User: The target is a phage tail assembly protein from Megamonas.

Target sequence: MKVILNKGINVNDNIVTEIDLDFDKLTGKDLIAAEKETRHLGDQTPSVLLSMTYQASIVAKIVGVPVDDILALSATDFKKLIAPTASFLLG

Starting nanobody: QVQLVESGGGLVQAGGTLKLSCAASGSSYKIYEMAWYRQAPGKQRELVASITDDEDIDYADSVKGRFTISKDNAENTLYLRMNSLKPEDTAVYYCKATYDRRLAHLAYWGQGTQVTVSS

Predicted starting complex, target first:
Amino acid sequence: MKVILNKGINVNDNIVTEIDLDFDKLTGKDLIAAEKETRHLGDQTPSVLLSMTYQASIVAKIVGVPVDDILALSATDFKKLIAPTASFLLG
Amino acid sequence: QVQLVESGGGLVQAGGTLKLSCAASGSSYKIYEMAWYRQAPGKQRELVASITDDEDIDYADSVKGRFTISKDNAENTLYLRMNSLKPEDTAVYYCKATYDRRLAHLAYWGQGTQVTVSS
């Protein structure tokens, strides 16, 4: 799933605007790790699949950045990453 | 930190030849694909040629038969040999490298090198 960001993400001091998300390589271990991170951040949503914090944690794991960097994105760039991630998780 | 450093640009007369180089460094991740793009003033950046780690090569129609892309895997260096240059080839040429991370491909760009073809 290819995403083109407006402002982009800082990844190890490089601004990255073009990302091809490979959801098919996610494992159940990755999803559980994202759930643990989500609960650690204080999100008590009964179904984490509906939590934007959980979706952001998944995106952070995919891109290889801290979740705080995903949360700090512009709303436009955040939506561009969250939308396909939510679609993958709920579909 | 990924760095892509282009070189080999310059001024050349029509019909001439140039060889561009792009040295990639700063990451231990495997490079999935490298490419040359170019952007002329007032135009959108366009693909010129690309090469994958499996050596799948693609060329823009406007450069087929004149340009040759190649790479040196040991040095992570991309090349573009440009023969039979035309004034319409005048542009800033950018190196792009796409890195294969387990869950994503991330693309990085060089700063560009100017190629100017005079008639």
């Amino acid at each position: 799933m290819k995403v083109i960001l407006n402002k982009g993400i800082n990844v190890n001091d490089n601004i990255v605007t073009e990302i091809d998300l490979d959801f098919d390589k996610l494992t159940g271990k990755d999803l559980i790790a994202a759930e643990k991170e989500t609960r650690h951040l204080g999100d008590q949503t009964p179904s984490v699949l509906l939590s934007m914090t959980y979706q952001a944690s998944i995106v952070a794991k995919i891109v290889g950045v801290p979740v705080d960097d995903i949360l700090a994105l512009s709303a436009t760039d955040f939506k561009k990453l969250i939308a396909p991630t939510a679609s993958f998780l709920l579909g | 930190q990924v760095q892509l450093v282009e070189s080999g640009g310059g001024l050349v007369q029509a019909g001439g030849t140039l060889k561009l180089s792009c040295a990639a460094s700063g990451s231990s991740y495997k490079i999935y694909e490298m490419a040359w793009y170019r952007q002329a003033p007032g135009k959108q950046r366009e693909l010129v040629a690309s090469i994958t780690d499996d050596e799948d090569i693609d060329y823009a129609d406007s450069v087929k038969g004149r340009f040759t892309i190649s790479k040196d895997n040991a040095e992570n260096t991309l090349y573009l040999r440009m023969n039979s240059l035309k004034p319409e080839d005048t542009a800033v040429y950018y190196c792009k490298a796409t890195y294969d991370r387990r869950l994503a491909h991330l693309a990085y760009w060089g700063q560009g090198t100017q190629v100017t073809v005079s008639s």

Model: Every structure and effect on binding here is computed, a presumably reasonable guess rather than a measurement.

User: Numbering each chain sequentially, is the nanobody mutation R102N predicted to be an improvement or a regression?

Model: A predicted regression. In the binder's CDR3 loop, R102 forms a salt bridge with D30 on a target helix. The shorter, neutral asparagine loses it and instead hydrogen-bonds through the backbone to the target's K25. Binder K96 also ends up near the target's K2, a like charge. Either change could contribute, and the starting design stays.

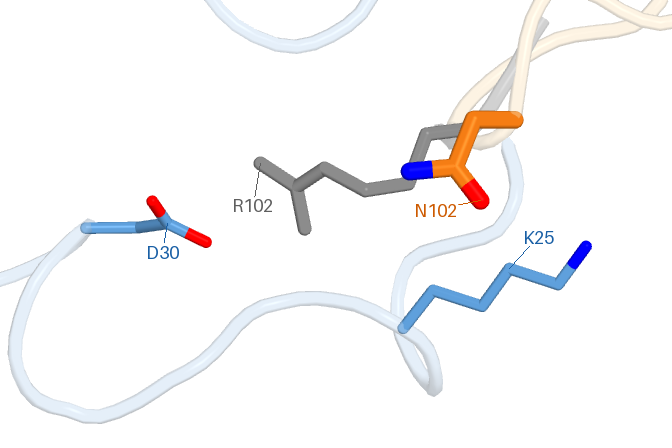
R102N beside target K25 and D30, with the old side chain gray, the new one orange and target residues blue. Throughout, dashed lines are the polar contacts of just the one model drawn; some don't hold up in repeat predictions, and the text doesn't count them.

User: If the binder acquires A104E and Y108S, which way is binding expected to move?

Model: Sharply downward, most likely, with no reliable pose. In CDR3, A104 rests against the target's I62, while Y108 covers N14 and V16. A charge beside isoleucine and the loss of an aromatic ring could each hurt, but this step cannot separate them.

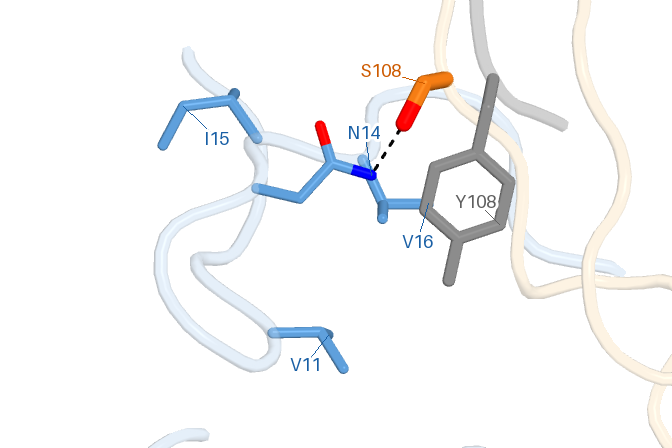
Y108S with target V11, N14, I15 and V16.

User: Does Y108G alone reduce predicted binding?

Model: Yes, it reduces it greatly, and the model cannot place the binder with confidence. Glycine leaves no side chain to lie over the target's strand residues N14 and V16, and it loosens the backbone. The tyrosine appears to be an anchor.

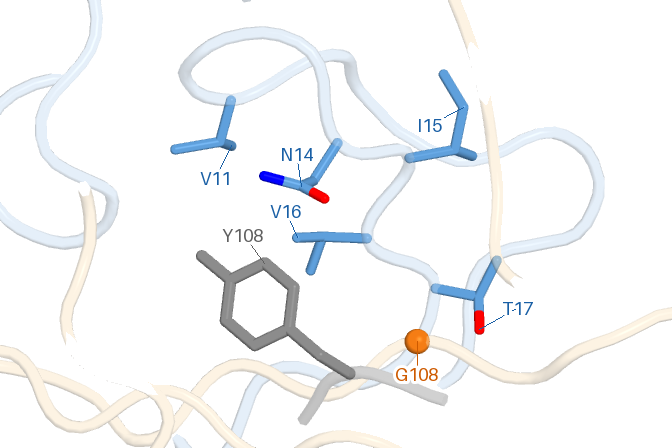
Y108G with target V11, N14, I15, V16 and T17.

User: Can L103E be regarded as beneficial in the model?

Model: No, it is predicted to be highly detrimental, leaving no trustworthy pose. The binder's L103 nestles among target K25, L26, K61 and I62, with a backbone hydrogen bond to D22. Despite the lysines, this site probably presents mostly hydrocarbon, a costly place to bury a carboxylate.

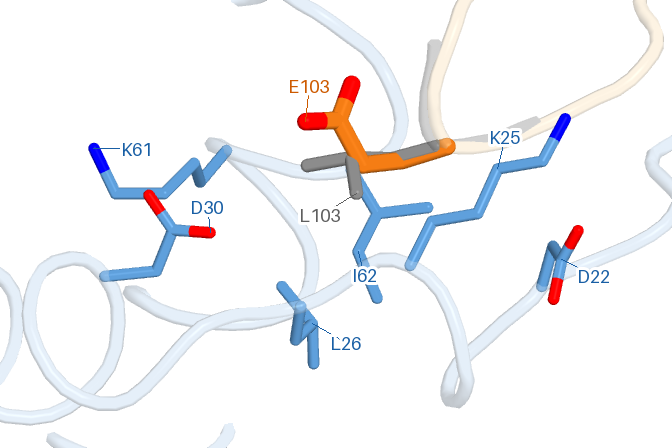
L103E amid target D22, K25, L26, D30, K61 and I62.

User: Is the L103F variant predicted to bind less well than the best design so far?

Model: No, comparable binding is expected. Phenylalanine keeps leucine's packing and the backbone bond to the target's D22, and also reaches D30. The site seems to have room for a ring, but with no clear gain, leucine stays.

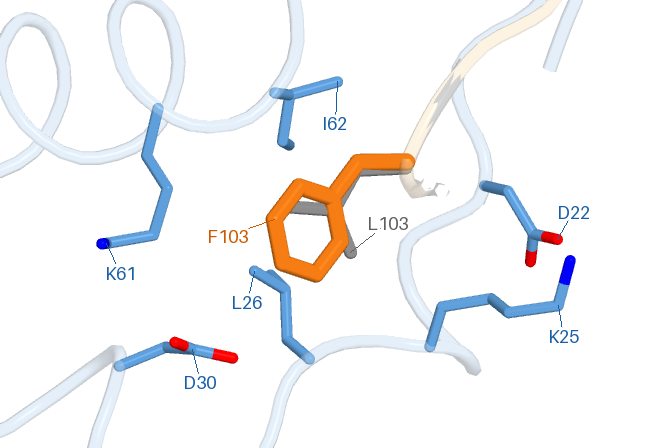
L103F amid target D22, K25, L26, D30, K61 and I62.

User: Does A104N come out as an improvement or a regression?

Model: A large predicted regression, with no dependable pose. Alanine's methyl group sits against the target's I62, and asparagine is probably too bulky or too polar for that spot. This suggests A104E could have hurt on its own earlier.

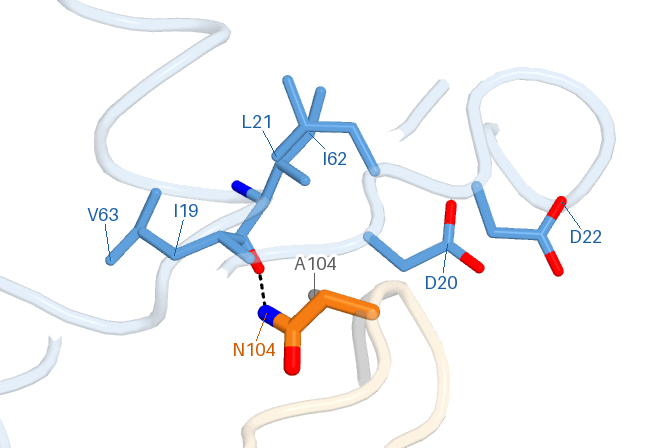
A104N near target I19, D20, L21, D22, I62 and V63.

User: With L106K and Y108W together, where would predicted binding go?

Model: Far downward, the model predicts, and the pose becomes uncertain. The binder's L106 lies on a hydrophobic patch of target strand residues, V11, V16 and I19, where lysine's charge would be poorly accommodated. Tryptophan might also fit badly over N14 and V16, so neither mutation can take the blame alone.

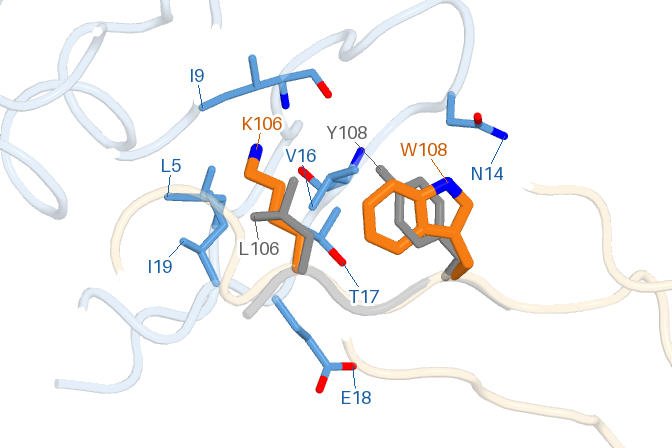
L106K and Y108W laid onto the earlier design's pose, with target L5, I9, N14, V16, T17, E18 and I19.

User: Does L103Q reduce the expected binding?

Model: Yes, severely, and no convincing pose emerges. Glutamine resembles glutamate without the charge, so charge alone seems not to explain the L103E result. The pocket around the target's L26 and I62 apparently needs a substantial nonpolar surface, as leucine and phenylalanine provide.

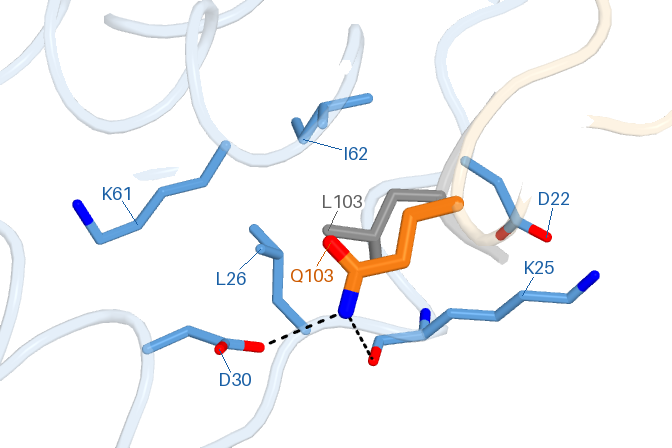
L103Q amid target D22, K25, L26, D30, K61 and I62.

User: Can H105K be regarded as helpful for engaging the target?

Model: Yes, it is predicted to be beneficial, and it joins the best design so far. Both residues at this CDR3 position pair backbone to backbone with the target's D20. Elsewhere, binder W109 loses its hydrogen bond to E18 and K96 approaches K2, so the contacts don't explain the gain. A positive charge near the acidic D20 may help, though no salt bridge appears.

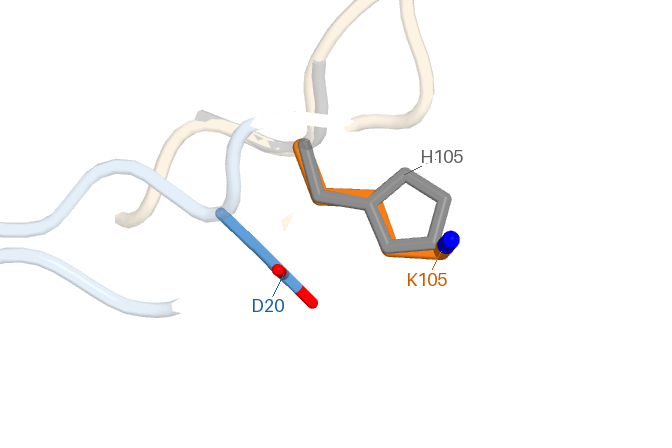
H105K beside target D20.

User: Is weaker binding predicted after adding T52I and L103Y?

Model: No, better binding is predicted, and both are carried forward. Y103 keeps leucine's contacts, packs against the target's D30 and hydrogen-bonds to it, while binder R102 loses a bond to K25's backbone. Position 52, in CDR2, has no lasting target contact before or after. That makes tyrosine the likelier contributor, although this step does not isolate it.

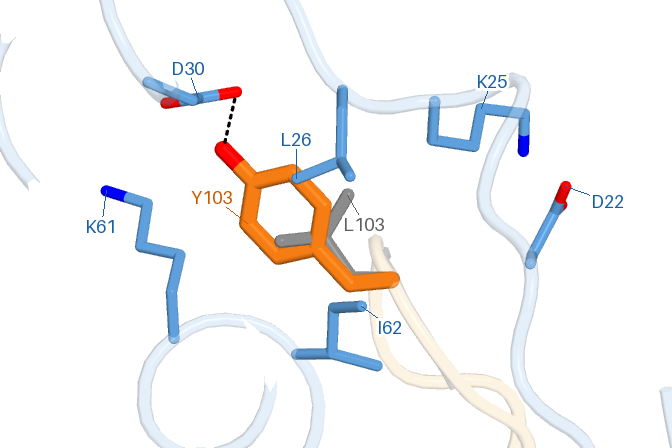
L103Y amid target D22, K25, L26, D30, K61 and I62.

User: Is K105N an improvement or a regression on that design?

Model: A large regression in predicted binding. The backbone bond to the target's D20 survives, so the contacts offer no explanation. Lysine outperforms both histidine and asparagine, which would fit a preference for a long, positive side chain beside this acidic strand.

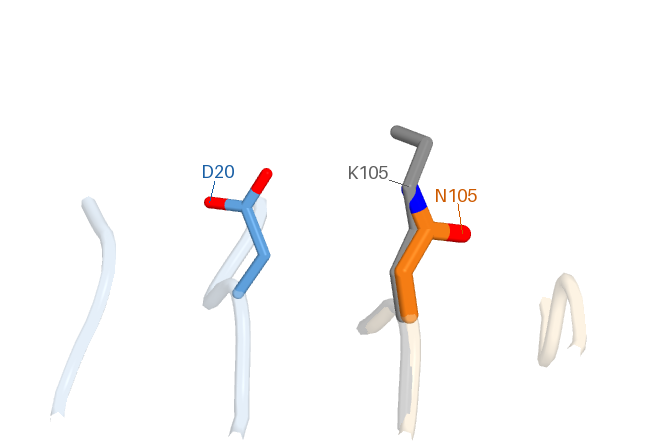
K105N beside target D20.

User: Suppose the best design so far acquires A107G. Which direction does modelled binding move?

Model: Steeply downward, according to the prediction. The binder's A107, in CDR3, both packs against the target's E18 and pairs with its backbone. Glycine keeps the hydrogen bond but loses the packing, and its flexibility may make this strand-like stretch harder to hold in shape.

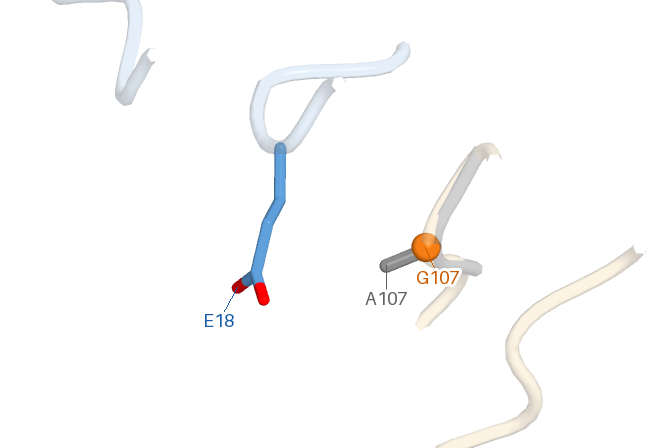
A107G beside target E18.

User: Do Y103F and L106R together reduce modelled binding?

Model: Yes, drastically, with no credible pose. Phenylalanine lacks the hydroxyl that bonds to the target's D30, while arginine brings a charge to the V11, V16 and I19 patch. Since phenylalanine matched leucine earlier, L106R is the stronger suspect, though it is not tested alone.

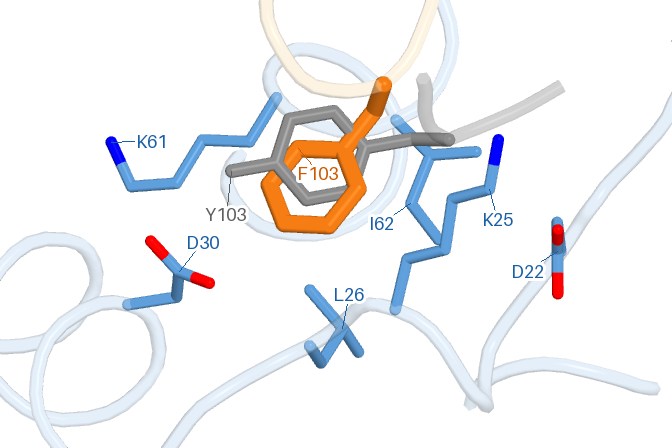
Y103F amid target D22, K25, L26, D30, K61 and I62.

User: Can A104G be considered beneficial?

Model: No, it is predicted to be detrimental. Without the methyl group, the residue only grazes the target's D20, D22 and I62, and a new hydrogen bond from binder R101 to V63's backbone does not compensate. Alanine seems the right size, filling a little space without crowding it.

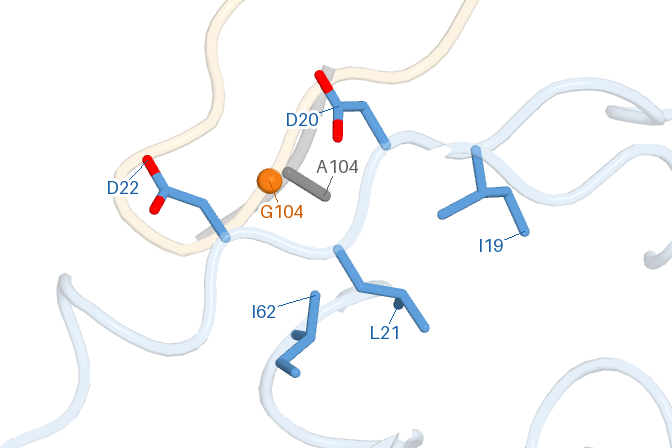
A104G near target I19, D20, L21, D22 and I62.

User: Is the R102Y variant predicted to bind less well than the best design so far?

Model: No, better binding is expected, and the mutation is kept. By now R102 only brushes the target's D22, K25 and T27, so there is no salt bridge to lose. Tyrosine packs against K25, plausibly along its hydrocarbon stem, and hydrogen-bonds to it through the backbone. Binder W109 regains its bond to E18. Y103 loses its contacts with D30, which suggests those are dispensable.

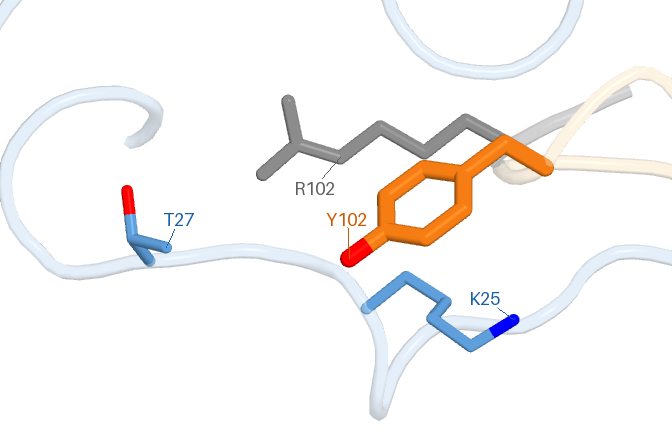
R102Y beside target K25 and T27.

User: And is Y102A an improvement or a regression?

Model: A predicted regression. Alanine hardly reaches the target's K25, the backbone bond to it disappears, and binder W109 again lets go of E18. Together with the asparagine result, this suggests that position 102 benefits from a large side chain.

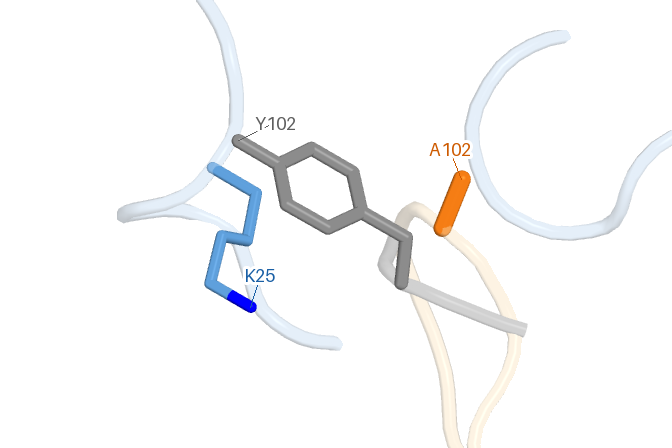
Y102A beside target K25.

User: If Y103P is introduced, which way is binding expected to go?

Model: Strongly downward, most likely, and the model finds no settled pose. Proline gives up the aromatic ring that fills the site among target K25, L26, K61 and I62. It also lacks an amide hydrogen and constrains the chain, which could disrupt the backbone pairing with D22.

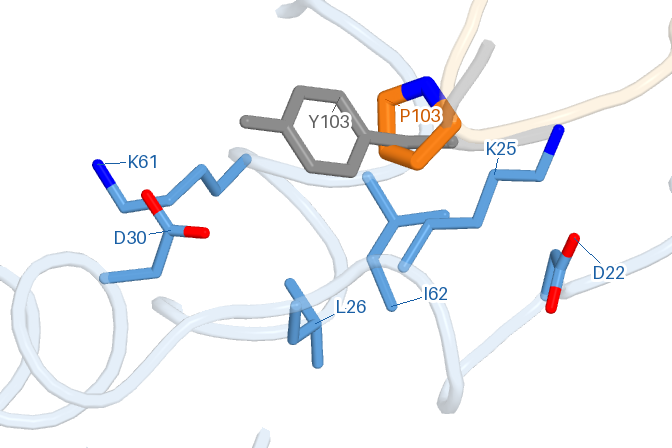
Y103P amid target D22, K25, L26, D30, K61 and I62.

User: Do A107M and Y108G together reduce predicted binding?

Model: Yes, by a wide margin, and the pose shifts. Methionine keeps the contacts with target E18, adds backbone pairing with T17 and packs on I19 and D20, but G108 leaves N14 and V16 and merely skims I15. Binder Y99 and Y103 gain hydrogen bonds to N14 and D30, while framework Q1 and V2 lose their hold on D13 and N14. Y108G was very damaging alone, so it could account for the drop, leaving methionine's own effect unknown.

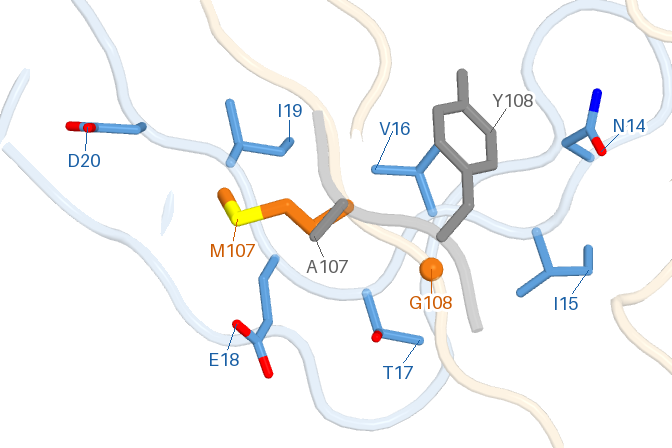
A107M and Y108G with target N14, I15, V16, T17, E18, I19 and D20.

User: Which design comes out best overall?

Model: The one carrying T52I, R102Y, L103Y and H105K. It is predicted to bind far better than the start, with a confidently modelled interface.

Final sequence: QVQLVESGGGLVQAGGTLKLSCAASGSSYKIYEMAWYRQAPGKQRELVASIIDDEDIDYADSVKGRFTISKDNAENTLYLRMNSLKPEDTAVYYCKATYDRYYAKLAYWGQGTQVTVSS

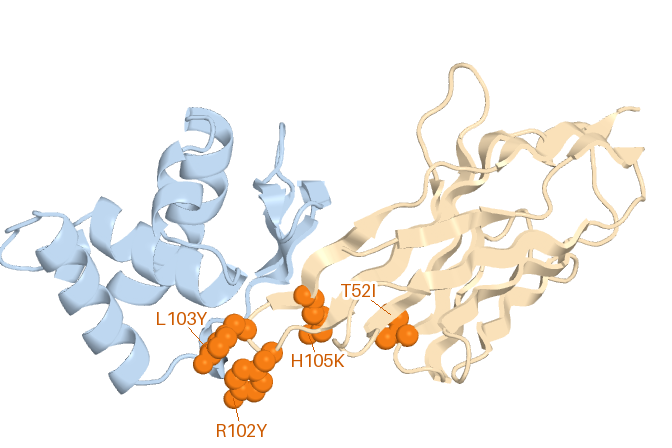
The whole final complex, with the target pale blue, the binder pale orange and side chains that differ from the start as orange spheres.

User: What does this target want from a binder?

Model: The predictions favor a CDR3 that runs along the target's strand, with binder positions 103, 105 and 107 pairing backbone to backbone with D22, D20 and E18. Around it, binder Q1 and V2 hold the target's D13 and N14, while K96 and W109 engage E18.

For side chains, they favor tyrosine at 102 against the target's K25, leucine or an aromatic ring at 103 beside L26 and I62, alanine at 104 and 107, and lysine at 105. Leucine at 106 and tyrosine at 108 cover the surface formed by target V11, N14, V16 and I19.

They disfavor glutamate, glutamine or proline at 103, asparagine at 104 or 105, smaller residues at 102, and glycine at 104, 107 or 108. A positive charge at 106 also looks unfavorable, though it appears only alongside other mutations.